# Design review of an antibody Fv against a ribonuclease P protein

The target was the protein component of ribonuclease P from Microbacteriaceae, part of the enzyme that trims the 5′ leader from precursor tRNA. The site was a largely helical surface and an adjoining loop. All structures and binding outcomes here came from computation, and none was measured.

Target sequence: MLTRANRIIAGSDYRRVSRRGRRTAGKFAVVSVVSPSTAGVPRFGFIITRKIGGAVVRNRVRRRMKAIARSLVDQGMPARDVVVRALPAAVSADWASLHHEIEAAAMGSMK

Starting Fv: VH: EVQLVQSGAEVKKPGASVKVSCKASGYTFTDYTISWVRQAPGQRLEWMGYINLLWDITKYNEKFTGRVTITRDTSASTAYMELSSLRSEDTAVYYCARRPLAFSSPSSSREDYWGQGTLVTVSS VL: DIQMTQSPSSLSASVGDRVTITCRASQDISEMLNWYQQKPGKAPKLLLYYAKTLESGVPSRFSGSGSGTDYTLTISSLQPEDFATYFCQQWLSAPYTFGGGTKVEIK

Co-folded model of the target and the binder:
């Protein structure tokens, strides 16, 4: 369960991170990262469109990505703004591969 | 070969402190988290805390926050756990275990290597 | 803190029996759960992670199931080497709490 303090809510923040962020395109997601976060804490936003599937499928993908984000915040990560855009392959991803891809992009070096 | 080698068994009196070492080899030390877990005789495993070696971030189980300190010596590839104000109920085997970070391993969700354990006995 | 309640605390079974061990979390842990085997005098050994994913080298008679708050470890045909204590651990949120364990004794 990802708390409100660790969520990107405002559309302007989504656009800023998507446009200015360091982008990593993986198998399951496109991850955009801005460091440091203007909020001083790690924050995550998720983009899960109808291209992913119906409402049930999108909610499942969202739940999995939110759980990964909560785990990353709790395991100690830098204060970054991270937007995760799901790709169709995320629907059938195994947990370990999905977690690995998002963690590597969110917590890796910004150099 | 990945190894975590812990310091030897210790006998302590109540009120003393103990510092257990965990020397890592066979991998890049700073790409991992080191967790400390203890087990009193016949009891469940109890997570004590970790150090994320990449970001130098520590986190403690609040049960131990006033008494536990986790540190590292990167040049020696060694993590330490110090427990102060020892009581008889702190008698336990203390384990270190590493957890991969995602960019070092695809399986970052699990402690993949454990130390052999260090018995700490607290008796008067 | 997320509480992990494990049952039974012990059981006795015969070689070949199907054994089921349950673990209940005090809140939804989204399958962020590991299962460990521990033999006397040894460090824990990981069996499953992400609730259902078998660690490399672990026999296929071990399987995991569950979601949300309720999780199960199953040994489909108990072998003599499976005499051990089994623990679950959640890793969604610190403190990363363990279940109380289930001691499996072979008759």
């Amino acid at each position: 369960m990802l708390t409100r303090a660790n969520r990107i809510i405002a559309g302007s923040d989504y656009r800023r991170v998507s446009r200015r962020g360091r982008r990593t395109a993986g198998k399951f997601a496109v991850v955009s990262v801005v460091s440091p976060s203007t909020a001083g804490v790690p924050r995550f936003g998720f983009i899960i469109t109808r291209k992913i599937g119906g409402a049930v499928v999108r909610n499942r993908v969202r739940r999995r990505m939110k759980a990964i984000a909560r785990s990353l915040v709790d395991q100690g990560m830098p204060a970054r703004d991270v937007v995760v855009r799901a790709l169709p392959a995320a629907v059938s991803a195994d947990w370990a591969s999905l977690h690995h891809e998002i963690e590597a992009a969110a917590m890796g070096s910004m150099k | 070969e990945v190894q975590l080698v812990q310091s030897g068994a210790e006998v302590k009196k109540p009120g003393a402190s103990v510092k257990v070492s965990c020397k890592a080899s066979g991998y890049t030390f700073t790409d991992y988290t080191i967790s400390w877990v203890r087990q009193a005789p016949g009891q469940r495993l109890e997570w004590m805390g970790y150090i994320n070696l990449l970001w130098d971030i520590t986190k403690y189980n609040e049960k131990f926050t006033g008494r536990v300190t986790i540190t590292r010596d990167t040049s020696a590839s060694t993590a330490y756990m110090e427990l102060s104000s020892l009581r008889s109920e702190d008698t336990a085997v203390y384990y270190c275990a590493r957890r991969p970070l995602a960019f070092s391993s695809p399986s970052s969700s699990r402690e993949d290597y454990w130390g052999q354990g260090t018995l700490v006995t607290v008796s008067s | 803190d997320i509480q992990m309640t494990q049952s039974p605390s012990s059981l006795s079974a015969s070689v070949g029996d199907r054994v089921t061990i349950t673990c209940r979390a005090s809140q939804d842990i989204s399958e962020m759960l590991n299962w460990y085997q521990q033999k006397p005098g040894k460090a824990p050994k990981l069996l499953l992670y992400y609730a259902k994913t078998l660690e490399s080298g672990v026999p296929s008679r071990f399987s995991g199931s569950g979601s949300g708050t309720d999780y199960t470890l199953t040994i489909s045909s108990l072998q003599p080497e499976d005499f051990a204590t089994y623990f679950c651990q959640q890793w969604l949120s610190a403190p990363y709490t363990f279940g109380g364990g289930t001691k499996v004794e072979i008759k």

Heavy chain (HC) and light chain (LC) residues are numbered sequentially along each chain, and residues without a chain label belong to the target. Each variant was made from, and compared with, the best design so far, called the reference.

Variant 1. HC S109I changed a CDR-H3 serine that had no steady target contact. Computed binding stayed about the same, and the reference was kept. The isoleucine only grazed Ser71, Gln75 and His99, while packing gains and losses appeared elsewhere. The added hydrophobic bulk apparently found little to bury against.

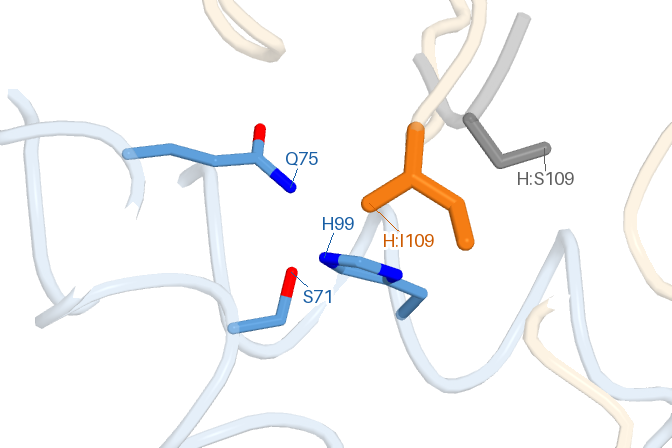
HC S109I near Ser71, Gln75 and His99, with the old side chain gray, the new one orange and target residues blue. Each close-up shows one of several predicted models, with close polar atoms joined by dashes; a bond that most other predictions lack is treated as absent in the text.

Variant 2. LC W91I replaced a CDR-L3 tryptophan that lay against His99. There was no real change in computed binding, so the mutation was not kept. Isoleucine hardly reached Ser71, and LC Met32 lost its packing on Ala67 and Ile68. New HC contacts with Asp74, Gln75 and Met77 may have compensated.

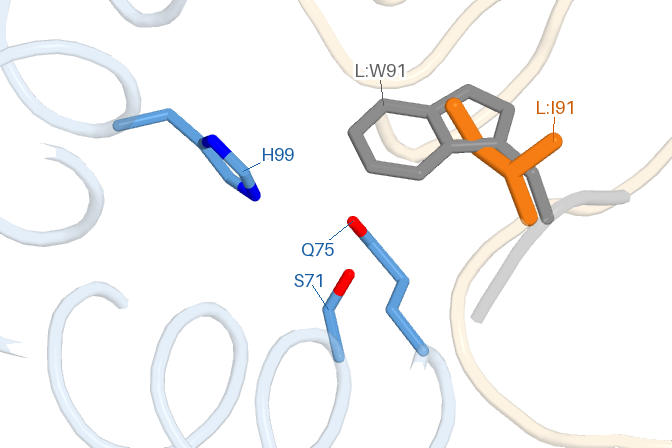
LC W91I with Ser71, Gln75 and His99.

Variant 3. HC L101F altered a CDR-H3 leucine that only brushed Glu103. Computed binding went up, and this became the reference. The phenylalanine packed against Met107, and hydrogen bonds formed from HC Ser109 to His99 and from LC Tyr96 to the Asp74 backbone. The ring probably reached a nonpolar partner that leucine had missed, as methionine's flexible side chain fits well against an aromatic face.

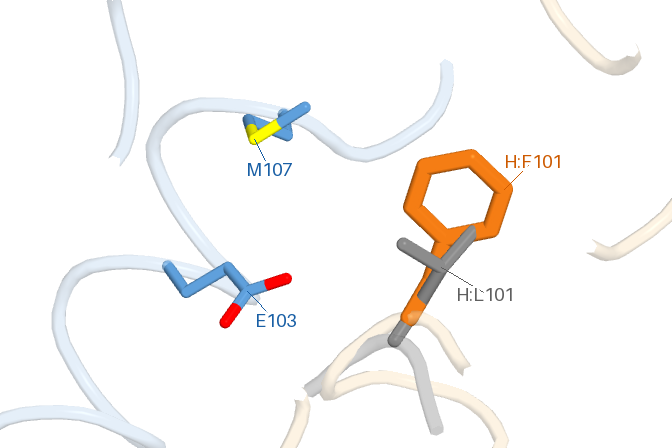
HC L101F with Glu103 and Met107.

Variant 4. HC N52L replaced a CDR-H2 asparagine that was hydrogen-bonded to the Gln75 backbone. Computed binding went down sharply, and the mutation was dropped. The complex could not be modelled with confidence, so no new contacts could be assigned. Leucine is close to asparagine in size but has no side-chain hydrogen-bonding group, which suggested that polarity mattered here.

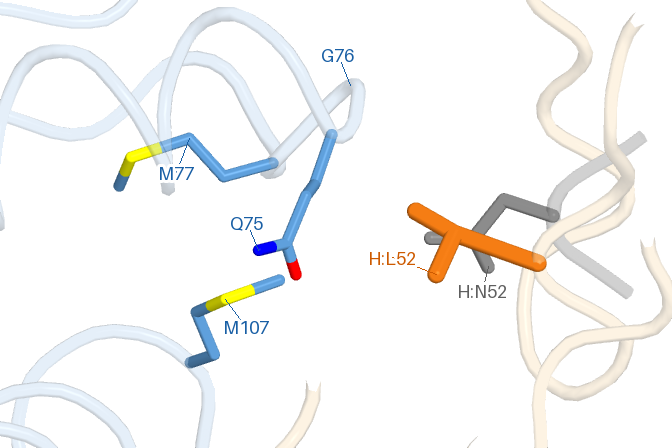
HC N52L with Gln75, Gly76, Met77 and Met107.

Variant 5. LC S30F changed a CDR-L1 serine that rested against Trp95. The result was a rise in computed binding and a new reference. Phenylalanine packed on Arg63, Ala67 and Trp95, and its backbone hydrogen-bonded to Trp95. A broad ring can cover both an arginine side chain and nonpolar surface, which likely outweighed the loss of the HC Ser109 bond to His99 and the LC Leu92 packing on Arg70.

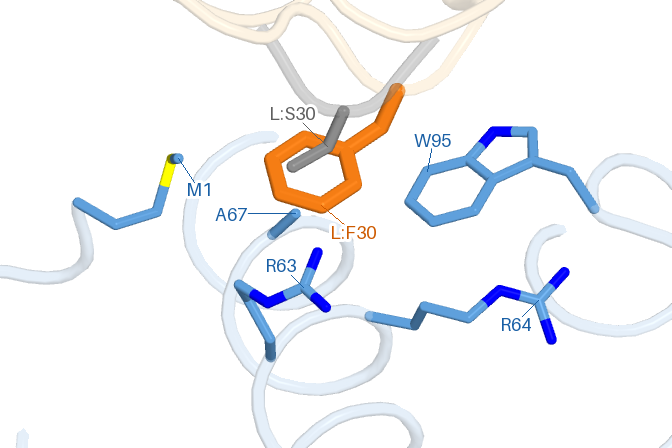
LC S30F with Met1, Arg63, Arg64, Ala67 and Trp95.

Variant 6. HC A102T replaced a CDR-H3 alanine that packed on His100 and Glu103 and bonded to Glu103 through its backbone. Computed binding held level, and alanine stayed. The threonine made no lasting target contact, and the contacts did not explain why this cost so little.

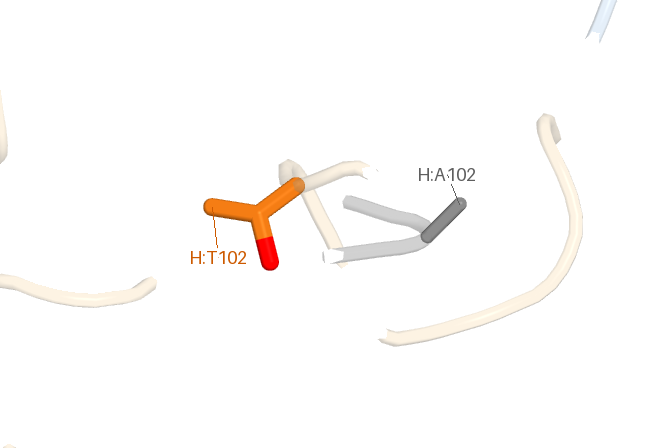
HC A102T, with the old binder laid onto the new pose and no target residue close enough to be drawn.

Variant 7. LC F30I exchanged the ring lying on Arg63, Ala67 and Trp95 for a branched aliphatic side chain. Computed binding went down, so phenylalanine was retained. Isoleucine kept the backbone bond to Trp95 but packed only on Arg63, and HC contacts with Gly76, Met77 and Met107 were lost. Together with the serine comparison, this suggested that the position needed the ring's breadth as well as hydrophobicity.

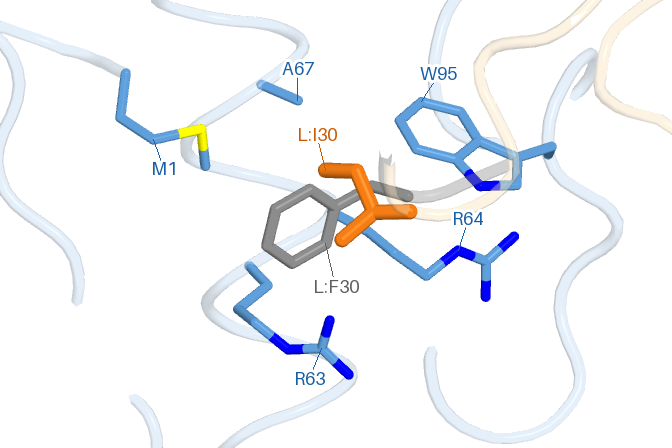
LC F30I with Met1, Arg63, Arg64, Ala67 and Trp95, the old binder laid onto the new pose.

Variant 8. HC K59T replaced a CDR-H2 lysine that had formed a salt bridge with Asp74 in the starting design but only skimmed it in the reference. Computed binding fell, and the reference stood. Threonine hydrogen-bonded to the Asp74 backbone, while HC Tyr50 and LC Tyr96 lost bonds to the Gly76 and Asp74 backbones, respectively. A positive charge near the aspartate may have helped even without close contact.

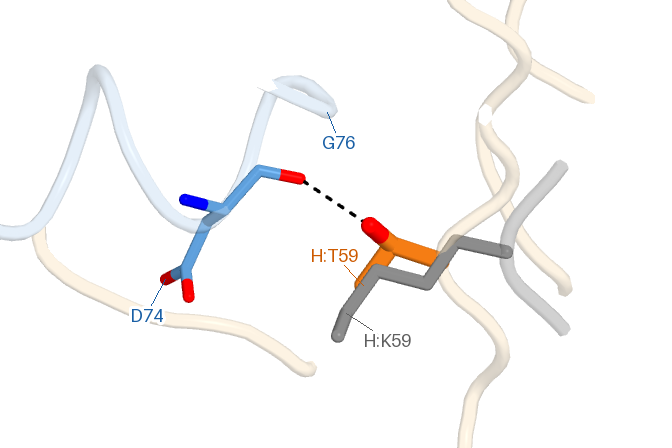
HC K59T with Asp74 and Gly76.

Variant 9. HC W55Y changed a CDR-H2 tryptophan that packed on Met77, Pro78 and Met107. Up went computed binding, and the mutation was carried forward. Tyrosine kept the Pro78 and Met107 packing and added a hydrogen bond to the Met107 backbone. HC Phe103 also settled against Gly108, and LC Met32 against Ala67 and Ile68. A smaller ring tipped with a hydroxyl seemed to suit this mix of nonpolar side chains and exposed backbone.

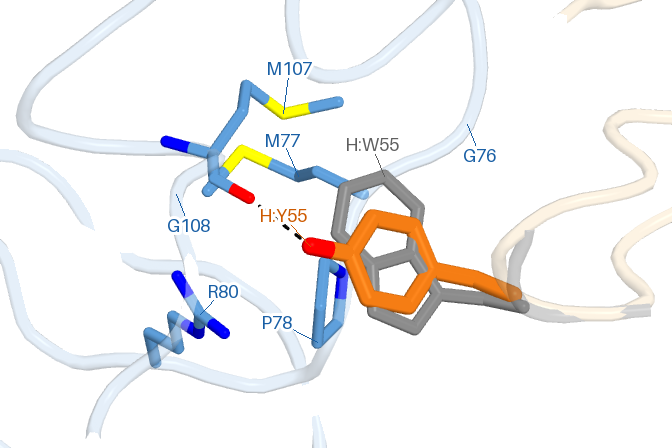
HC W55Y with Gly76, Met77, Pro78, Arg80, Met107 and Gly108.

Variant 10. LC L92Y replaced a CDR-L3 leucine that sat against Ala67 and Arg70. Computed binding was essentially unchanged, and leucine remained. Tyrosine preserved that packing and hydrogen-bonded to the Met1 backbone. A bond to a chain terminus, often mobile and exposed to water, may have been worth little.

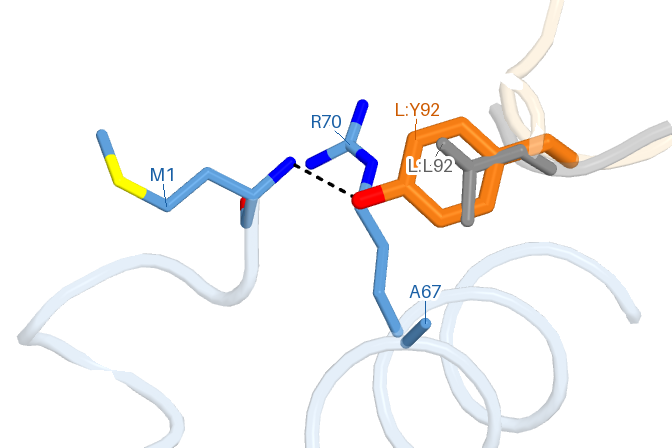
LC L92Y with Met1, Ala67 and Arg70.

Variant 11. HC N52Y replaced the asparagine that by then bonded to the backbones of Gln75 and Gly76. A steep drop in computed binding followed, and the variant was set aside. As with leucine, no reliable binding arrangement emerged. Tyrosine can hydrogen-bond, but its hydroxyl sits at the end of a bulky ring, so the position probably required a short polar side chain.

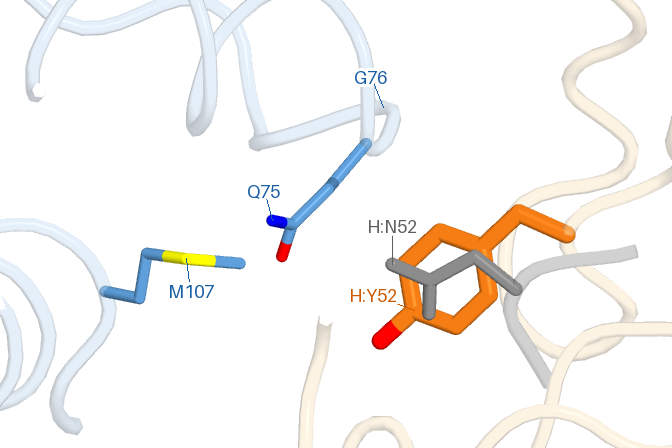
HC N52Y with Gln75, Gly76 and Met107.

Variant 12. HC F101W enlarged the ring that packed on Met107. Computed binding went down by a large margin, so phenylalanine stayed. Tryptophan still lay on Met107, and the only loss was the LC Tyr96 bond to the Asp74 backbone, which hardly explained so large a fall. The indole may have been too bulky for a space that phenylalanine filled better than leucine.

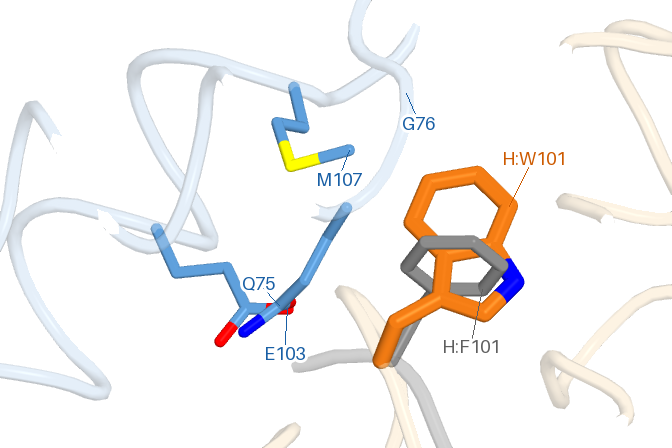
HC F101W with Gln75, Gly76, Glu103 and Met107.

Variant 13. LC Y96N replaced a CDR-L3 tyrosine that was hydrogen-bonded to the Asp74 backbone. Computed binding rose, making this the reference. The asparagine had no persistent target contact. Elsewhere, HC Ile57 packed on Pro78, and the backbones of HC Ser107 and LC Phe30 bonded to His100 and Arg64, respectively, although HC Tyr50 lost its bond to Gly76 and HC Ala102 its packing on Glu103. The benefit was probably indirect, with the smaller residue letting the loops reseat.

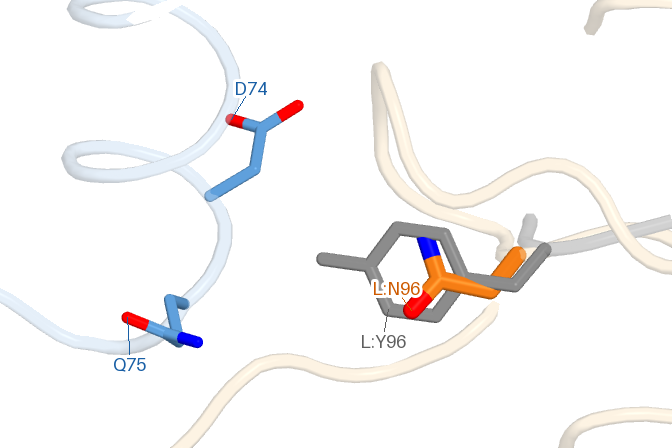
LC Y96N with Asp74 and Gln75.

Variant 14. LC S93L changed a CDR-L3 serine that both packed on and hydrogen-bonded to Arg70. This sent computed binding down, and serine was kept. Leucine packed on Arg70 and Asp74 without the hydrogen bond, while LC Leu92 and LC Ala94 lost their respective packing on those residues. A nonpolar side chain between charged groups was likely a poor trade for a small hydroxyl.

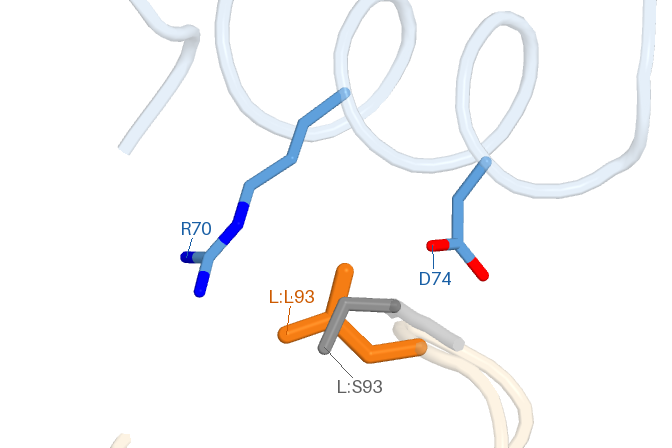
LC S93L with Arg70 and Asp74.

Variant 15. HC S108T added a methyl group to a CDR-H3 serine with no regular target contact. Computed binding barely moved, and the reference was unchanged. Threonine made only glancing contact with Ala96, presumably too little to matter.

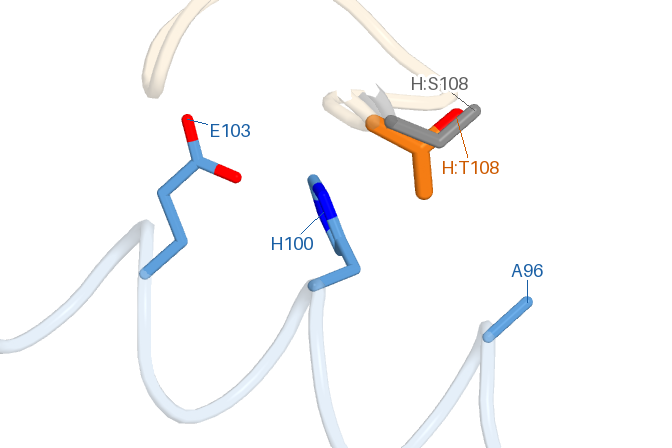
HC S108T with Ala96, His100 and Glu103.

The best design was variant 13, carrying HC W55Y + HC L101F + LC S30F + LC Y96N. Its computed binding was far above that of the start, and its interface was predicted with confidence.

Final Fv: VH: EVQLVQSGAEVKKPGASVKVSCKASGYTFTDYTISWVRQAPGQRLEWMGYINLLYDITKYNEKFTGRVTITRDTSASTAYMELSSLRSEDTAVYYCARRPFAFSSPSSSREDYWGQGTLVTVSS VL: DIQMTQSPSSLSASVGDRVTITCRASQDIFEMLNWYQQKPGKAPKLLLYYAKTLESGVPSRFSGSGSGTDYTLTISSLQPEDFATYFCQQWLSAPNTFGGGTKVEIK

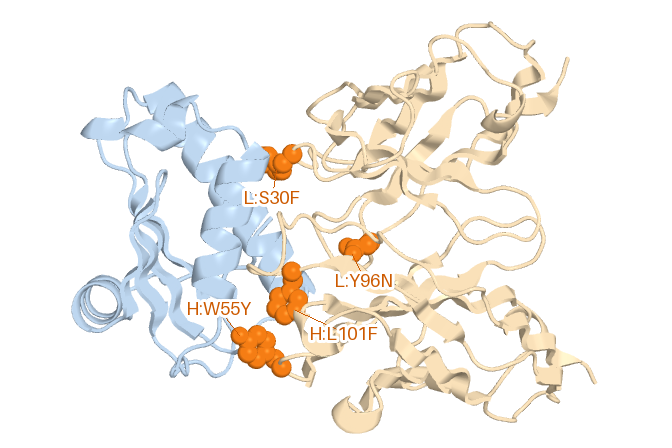
The whole final complex, with the target pale blue, the binder pale orange and side chains that differ from the start as orange spheres.

The predictions favored aromatic rings of moderate size on either side of the site. HC Phe101 covered Met107, and HC Tyr55 packed on Pro78 while bonding to Arg80 and the Met107 and Gly108 backbones. Tryptophan did worse at both positions. LC Phe30, which ended up against Arg63, Arg64 and Ala67, outperformed serine and isoleucine.

Between these, the models favored polar partners: short HC Asn52 at the Gln75–Gly76 backbone, positively charged HC Lys59 beside Asp74, and small LC Ser93 at Arg70. They also preferred asparagine to tyrosine at LC 96, despite the lost contact. HC Tyr50 on Asp74 and Gln75 and LC Tyr50 on Trp95, Ala96 and His99 also carried the modelled interface, but neither was varied.

The changes to avoid, by these predictions, were leucine or tyrosine at HC 52 and tryptophan at HC 101 above all, followed by losing the charge at HC 59, the ring at LC 30 or the hydroxyl at LC 93. Extra bulk at HC 102, HC 108, HC 109 or LC 92 brought no computed gain.